Side-chain changes in a minibinder against ribosomal protein bL17

The surface this binder covers on large ribosomal subunit protein bL17 from Acidimicrobiia has two parts: a helical face with nonpolar side chains bordered by lysines, and an arginine-rich loop near the N-terminus. The binder is an 86-residue helical miniprotein. Nothing here has been measured, and all structures and outcomes are computed predictions.

Target sequence: MPGRPSKSRRLGGSAAHQRSMLANLVASLVAAESIVTTEAKAKAMQPVAEKLITKARKGGLHNHRQIVAFLNDREIADKLISDIGPRYANRAGGCTRILRVGPRYGDNAPMVRIELV

Starting binder sequence: HEIEKTQAYKEVREFLKKLLQYLLDFLGPDDEVSNEQKKEIFKVIVEDIGPKDDMFEDIKEAYRYAIKNADELFEELKKEIEEENQ

Co-folded model of the target and the binder:
């Protein structure tokens, strides 16, 4: 289980560990199929999610390994490969959409909903 | 800038370059995921990495500098990676 950053890693850990925020957001999207997050995070995660869905559609050992390596979550990777990939087999992108929700109280961060189409 | 000369920044920069190298390979060519999209993804990742309270202070300053200059840093690193792959 990837843990908290530690002093022994001084630079913020491995590349796999440092992708964990985007990986967690995409995993949440795959699991719930609709999530609320900041506009900045949704815009960053959207092309990553679309790329992973495309890799799941294409299949093969290489694409499977890349999905598992990025998500570091076997259960979510299995859903993406077995369910979501085939669900969008005849779609060349555009498998997600972003809908405005409005600013968050406190810091007024612009919030959006990102979901599977 | 004086921070760019520090050993801490050089180490942070090299780490971010390796991270960006992986990211560019994952996302593919610019006609699939645009350069601007890649830059925004890079910035979100760098902001997520640091600075963190459990880092040494010189590393935290290096991350603050990297975040402040993230647009330029992204373009510099991407160019270096592309030149190394020729």
């Amino acid at each position: 289980m990837p843990g908290r950053p530690s002093k022994s890693r001084r630079l913020g850990g491995s590349a796999a560990h440092q992708r964990s925020m985007l990986a967690n957001l995409v995993a949440s999207l795959v699991a719930a199929e609709s999530i609320v997050t900041t506009e900045a995070k949704a815009k960053a995660m959207q092309p990553v999610a679309e790329k992973l869905i495309t890799k799941a559609r294409k299949g093969g050992l290489h694409n499977h390994r890349q999905i598992v390596a990025f998500l570091n979550d076997r259960e979510i990777a299995d859903k993406l490969i077995s369910d979501i990939g085939p669900r969008y087999a005849n779609r060349a992108g555009g498998c997600t959409r972003i809908l405005r929700v409005g600013p968050r109280y406190g810091d007024n961060a612009p919030m959006v909903r990102i979901e599977l189409v | 800038h004086e921070i760019e000369k520090t050993q801490a920044y050089k180490e942070v920069r090299e780490f971010l370059k390796k991270l960006l190298q992986y990211l560019l390979d994952f996302l593919g060519p610019d006609d699939e995921v645009s350069n601007e999209q890649k830059k925004e993804i890079f910035k979100v990742i760098v902001e997520d990495i640091g600075p963190k309270d459990d880092m040494f202070e010189d590393i935290k300053e290096a991350y603050r500098y990297a975040i402040k200059n993230a647009d330029e840093l992204f373009e510099e690193l991407k160019k270096e990676i592309e030149e190394e792959n020729q």

At the start, F26 on binder helix 1 lies among target V48, K51, L52, K55 and F70. Binder helix 2 covers target M21, L22, A44 and P47, while binder E11, F15, I59 and Y63 surround target L11. Each variant is built on and compared with the baseline, the best design so far.

Introduced into binder helix 2, E40F is a predicted improvement for binding. The glutamate only grazes target A44, whereas the phenylalanine rests against target A40, K43 and A44. Alanines and the stem of a lysine offer a shallow nonpolar surface, which probably suits a ring better than a carboxylate. E40F enters the baseline.

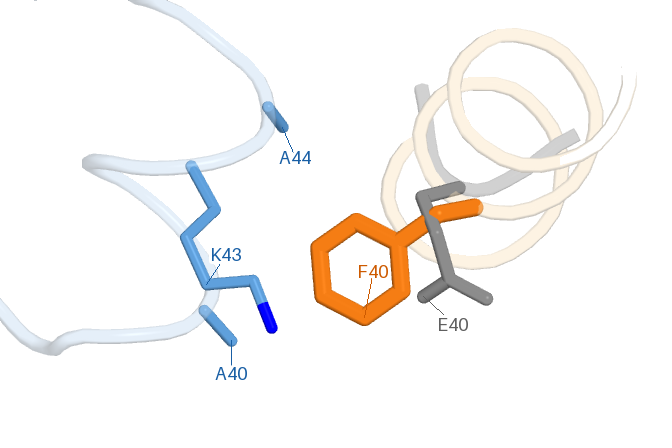
E40F is shown with the old side chain in gray, the new one in orange, and target A40, K43 and A44 in blue. Here and below, any dashes link polar atoms that lie close in one sampled model; some don't hold up in repeat predictions, and the text doesn't count them.

With Y22F and F26V in place on helix 1, predicted binding is about the same as for the baseline. Binder position 22 leaves target F70 and just brushes A69. The valine keeps target L52 and F70 but no longer reaches V48, K51 or K55. The contacts do not explain why these losses cost so little. Neither mutation is kept.

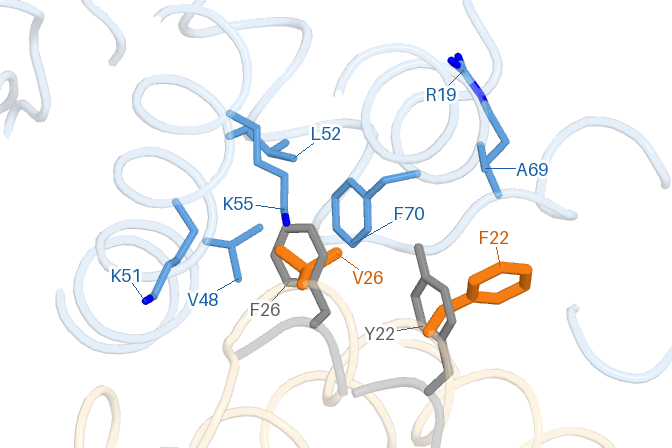
F26V and Y22F are shown with target V48, K51, L52, K55, A69 and F70.

When I45L on helix 2 and D58E on helix 3 are applied, binding is expected to stay roughly unchanged. Leucine meets target L22 as isoleucine does. The aspartate only skims target R10, and the glutamate finds no stable partner. Both mutations preserve side-chain chemistry, which may be why little changes. The baseline stands.

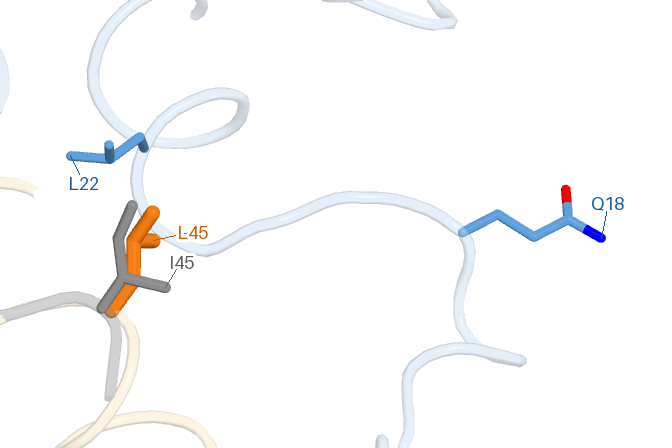
I45L is shown with target Q18 and L22.

The next variant, with L27F on helix 1 and F56S in a loop, is predicted to bind more strongly than the baseline. Binder L27 offers a backbone hydrogen bond to target K51, while F27 lies against P47, V48 and K51, plausibly covering more nonpolar surface. Target K51 now takes a backbone hydrogen bond from binder F26 and a salt bridge from D31 in place of E32. Binder F56 has no lasting contact in the baseline, and the serine only grazes target R9. Their effects cannot be separated, and both mutations are carried forward.

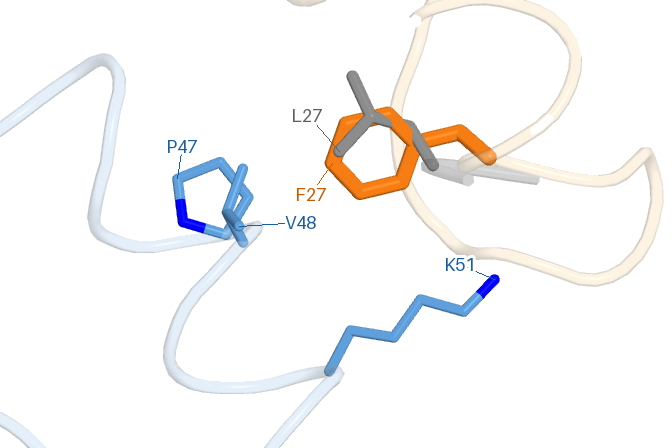
L27F is shown with target P47, V48 and K51.

Introduced together, I41L on helix 2 and Y63F on helix 3 are a large predicted setback. Leucine still touches target A44 and phenylalanine still touches target L11, but the hydrogen bond to the L11 backbone disappears with the tyrosine hydroxyl. Salt bridges from binder D48 to target K41 and binder D58 to target R9 also go. Lost polar anchoring or the different branching of leucine could be responsible. Both mutations are dropped.

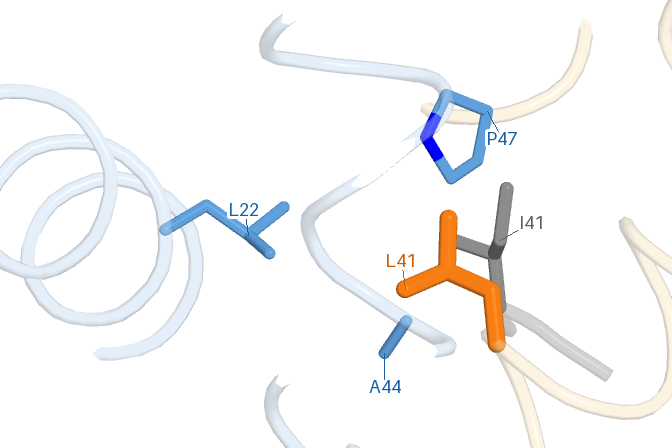
I41L is shown with target L22, A44 and P47.

With V44F in place on helix 2, modelled binding is weaker than for the baseline. The ring keeps the valine's contacts with target A40, K41 and A44 and adds M21. However, salt bridges from binder D48 to target K41 and binder D54 to target R10 are lost. In this setting, fitting the larger side chain may cost more than it gains, and it is not kept.

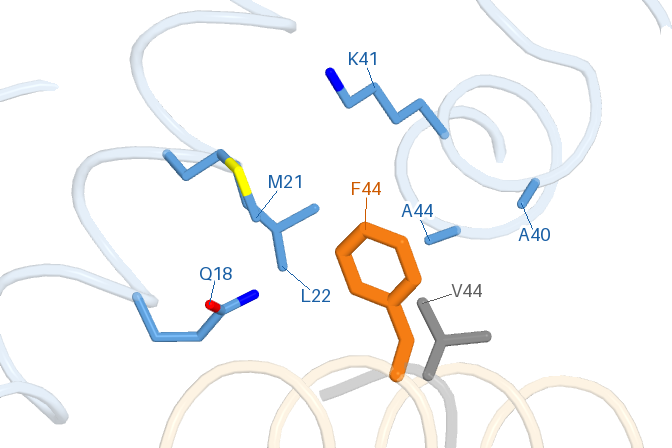
V44F is shown with target M21, A40, K41 and A44.

When Y22M on helix 1 is applied with V44F and I49D on helix 2, binding is expected to weaken. Binder position 22 trades target F70 for A15 and R19, and F44 again adds target M21. The aspartate stays against target G12 and gains a hydrogen bond to Q18. These gains apparently fail to offset the losses, which include the salt bridge from binder D31 to target K51. The baseline is unchanged.

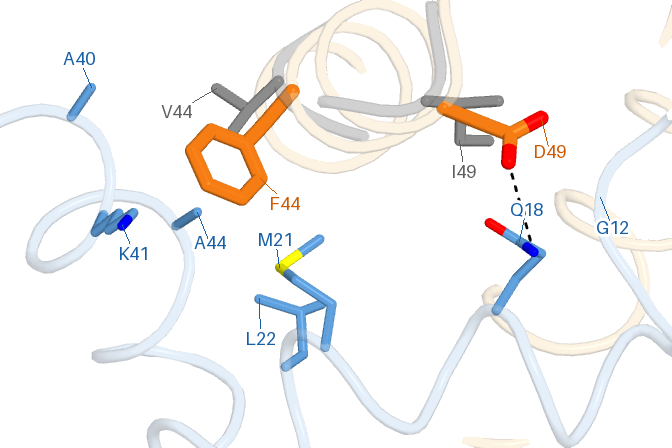
V44F and I49D are shown with target G12, Q18, M21, K41 and A44.

A variant combining I41V, V44F and I49D, all on helix 2, is predicted to bind more strongly than the baseline. The binder shifts on the target. Its V41 touches target V48 as well as A44, its F44 exchanges target A40 for M21 and L22, and position 49 leaves target G12 without finding a steady partner. On helix 1, F15 gains target P5, D25 hydrogen-bonds to target Q66, and F26 moves its backbone hydrogen bond from target K51 to K55.

Since V44F alone is unfavorable, its effect seems to depend on its neighbors. A smaller residue at 41, one helical turn away, may let the ring settle, although no variant isolates I41V. All three mutations join the baseline.

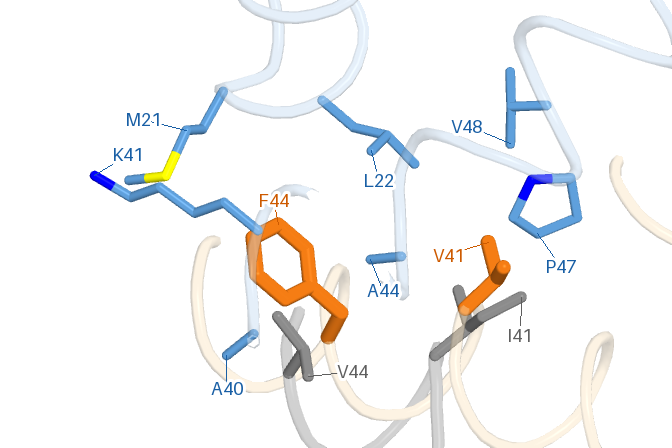
V44F and I41V are shown with target M21, L22, K41, A44 and V48.

Introduced into this baseline, L19M and F27E on helix 1 and D54Q in a loop are a severe predicted setback. The variant cannot be placed on the target with confidence, so only the old contacts can be read. Binder L19 and D54 make only glancing contact, while F27 lies against target V48 and K51. A carboxylate on that largely nonpolar patch is a plausible but unproven cause. None is retained.

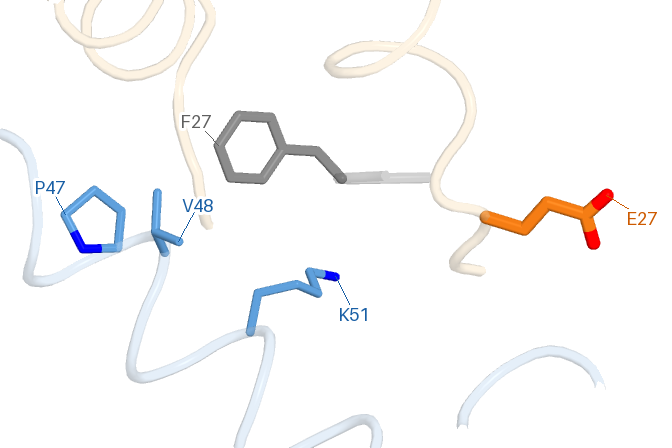
F27E is shown with target P47, V48 and K51, with the variant laid onto the baseline's pose.

With Y22R on helix 1 and D58A on helix 3 in place, computed binding is weaker than for the baseline. In the baseline, the tyrosine rests on target M1 and P2, and the aspartate forms salt bridges with target R9 and R10. Neither replacement holds a contact, and the binder shifts. Either the lost ring packing or the lost charge pairing could account for this, and the variant is set aside.

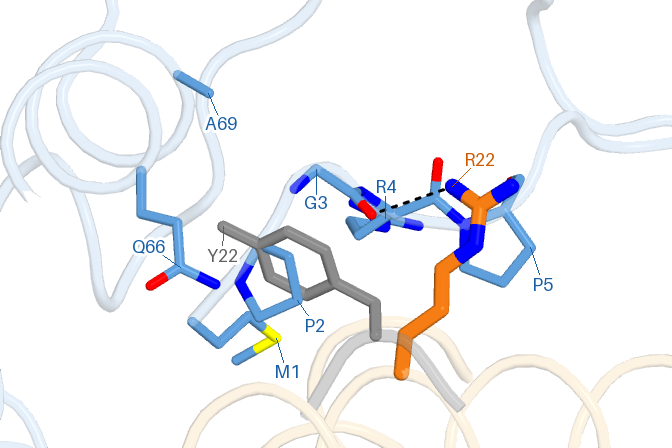
Y22R is shown with target M1, P2 and Q66.

When D30K in a loop and D58N on helix 3 are applied, the interaction is predicted to weaken. Binder D30 pairs with target K51, and lysine replaces that attraction with a like charge. Asparagine keeps nearly the shape of binder D58 but loses its charge and its hold on target R9 and R10. Together they suggest that these basic patches prefer acidic partners. Both aspartates stay.

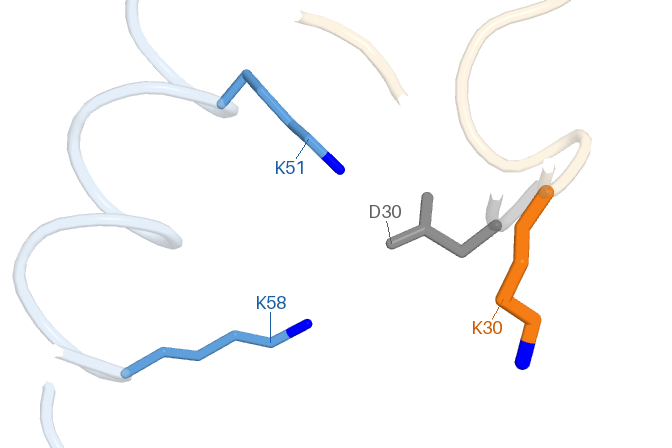
D30K is shown with target K51 and K58.

A variant with Y22W on helix 1, E32Q in a loop and Q37V on helix 2 is predicted to bind more weakly than the baseline. Tryptophan keeps target M1 and P2 and adds F70, and valine touches target P47 as Q37 does. The neutral binder Q32, however, loses the salt bridge to target K51 and the hydrogen bond to T54, and binder D30 also releases K51. The polar losses probably outweigh the extra ring contact. The baseline remains.

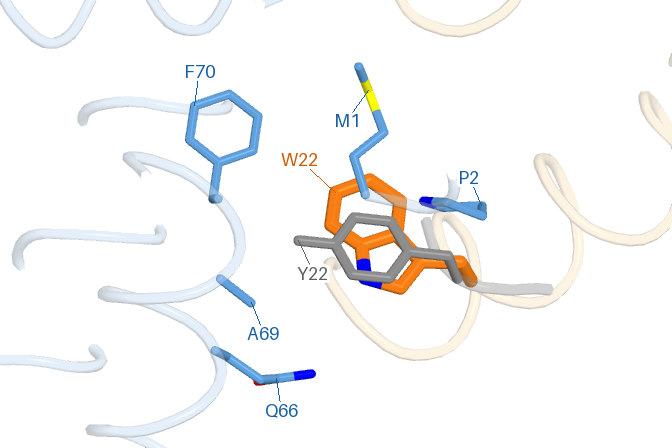
Y22W is shown with target M1, P2 and F70.

Introduced into helix 1, F15L and Y22R are a setback for predicted binding. The two original rings cover the target's N-terminus, with binder F15 on target G3, R4 and P5 and binder Y22 on target M1 and P2. Neither leucine nor arginine maintains a contact. Flat rings often fit well against proline and glycine, which may be what is missing. Neither mutation is kept.

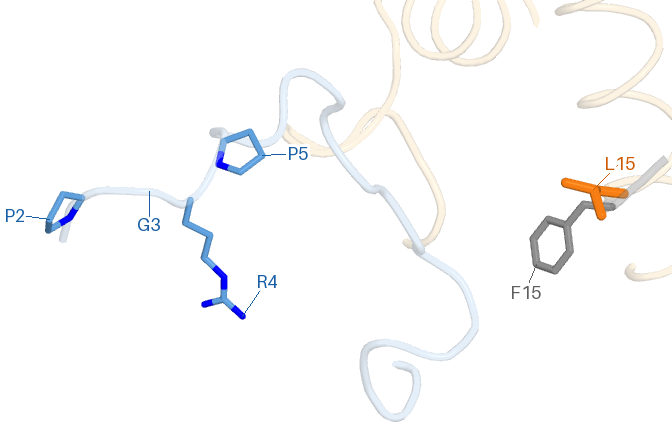
F15L is shown with target P2, G3, R4 and P5.

With Y22V on helix 1 and D49E on helix 2 in place, modelled binding is weaker than for the baseline. Unlike the unpartnered aspartate, the longer glutamate hydrogen-bonds to target Q18 and the G13 backbone. But binder position 22 leaves target M1 and P2 for A15, binder F15 loses target P5, and binder D25 loses target Q66. The new bonds seem not to compensate for the disturbance along helix 1, and the variant is dropped.

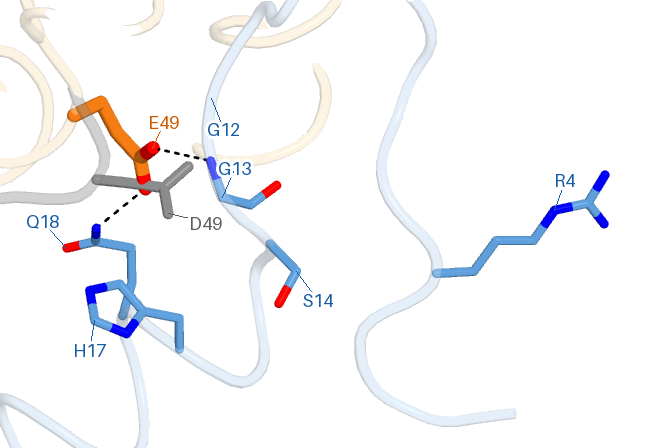
D49E is shown with target G12, G13 and Q18.

When F15L on helix 1 and F40A on helix 2 are applied, binding is expected to weaken sharply. The binder shifts, and position 15 moves from target G3, R4 and P5 to L11 and G12. Alanine loses the ring's contacts with target K43 and A44. This agrees with the earlier gain from E40F, although either mutation may contribute here. Both phenylalanines stay.

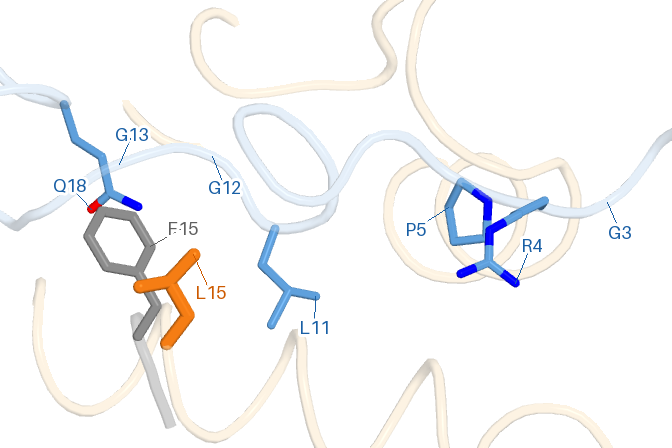
F15L is shown with target G3, R4, P5, L11 and G12.

The variant with Y63S on helix 3 is predicted to bind about as strongly as the baseline. Binder Y63 no longer holds target L11 in this baseline, and serine makes no steady contact either, so there is probably little to lose, although binder M55 does slip off L11. A residue's role can change when the binder moves. Y63S is not adopted.

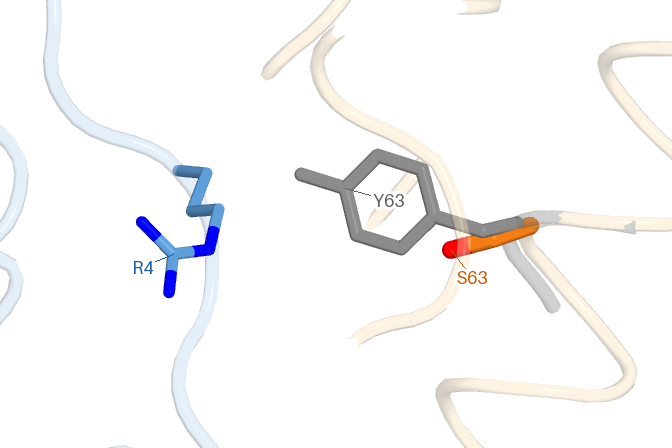
Y63S is shown with target R4.

Introduced into helix 3, I59K is a predicted setback for binding. Isoleucine sits against target R10 and L11, whereas lysine holds neither. The binder shifts, its F15 losing target P5 and its M55 losing target L11. A positive charge probably fits poorly beside a leucine in an arginine-rich loop, and I59 is retained.

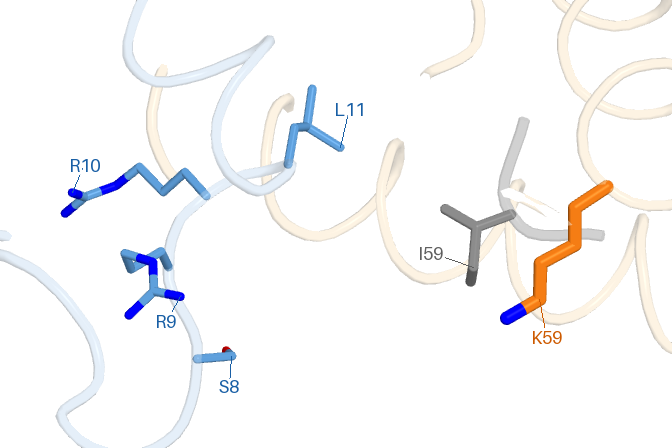
I59K is shown with target S8, R9, R10 and L11.

The best design overall carries L27F, E40F, I41V, V44F, I49D and F56S. It is predicted to bind far better than the starting binder, and its interface is modelled with confidence.

Final binder sequence: HEIEKTQAYKEVREFLKKLLQYLLDFFGPDDEVSNEQKKFVFKFIVEDDGPKDDMSEDIKEAYRYAIKNADELFEELKKEIEEENQ

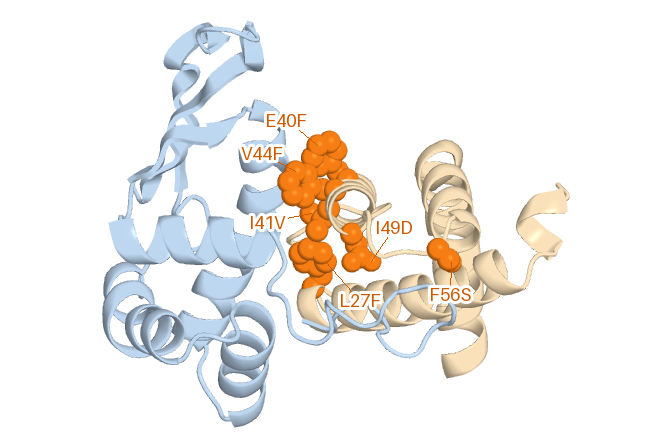
The final complex is shown with the target in pale blue, the binder in pale orange, and side chains that differ from the start as orange spheres.

On the target's helical face, the predictions favor aromatic coverage: binder F40 on target K43 and A44, and binder F27 on target V48 and K51. Binder F44 on target M21 and L22 is favored only in the combination that includes V41 and D49. Binder F26 makes broad contact, although an earlier baseline tolerates valine there alongside Y22F.

Along the target's N-terminal loop, the predictions favor phenylalanine at binder position 15, tyrosine at 22 and a nonpolar side chain at 59. They also favor acids facing the basic patches, with binder D30 and E32 at target K51 and binder D58 at target R9 and R10. Most of these preferences are inferred from combined mutations. They argue against shrinking the rings at binder positions 15, 22 and 40, placing a charge at 22, 27 or 59, and neutralizing or reversing the paired acids.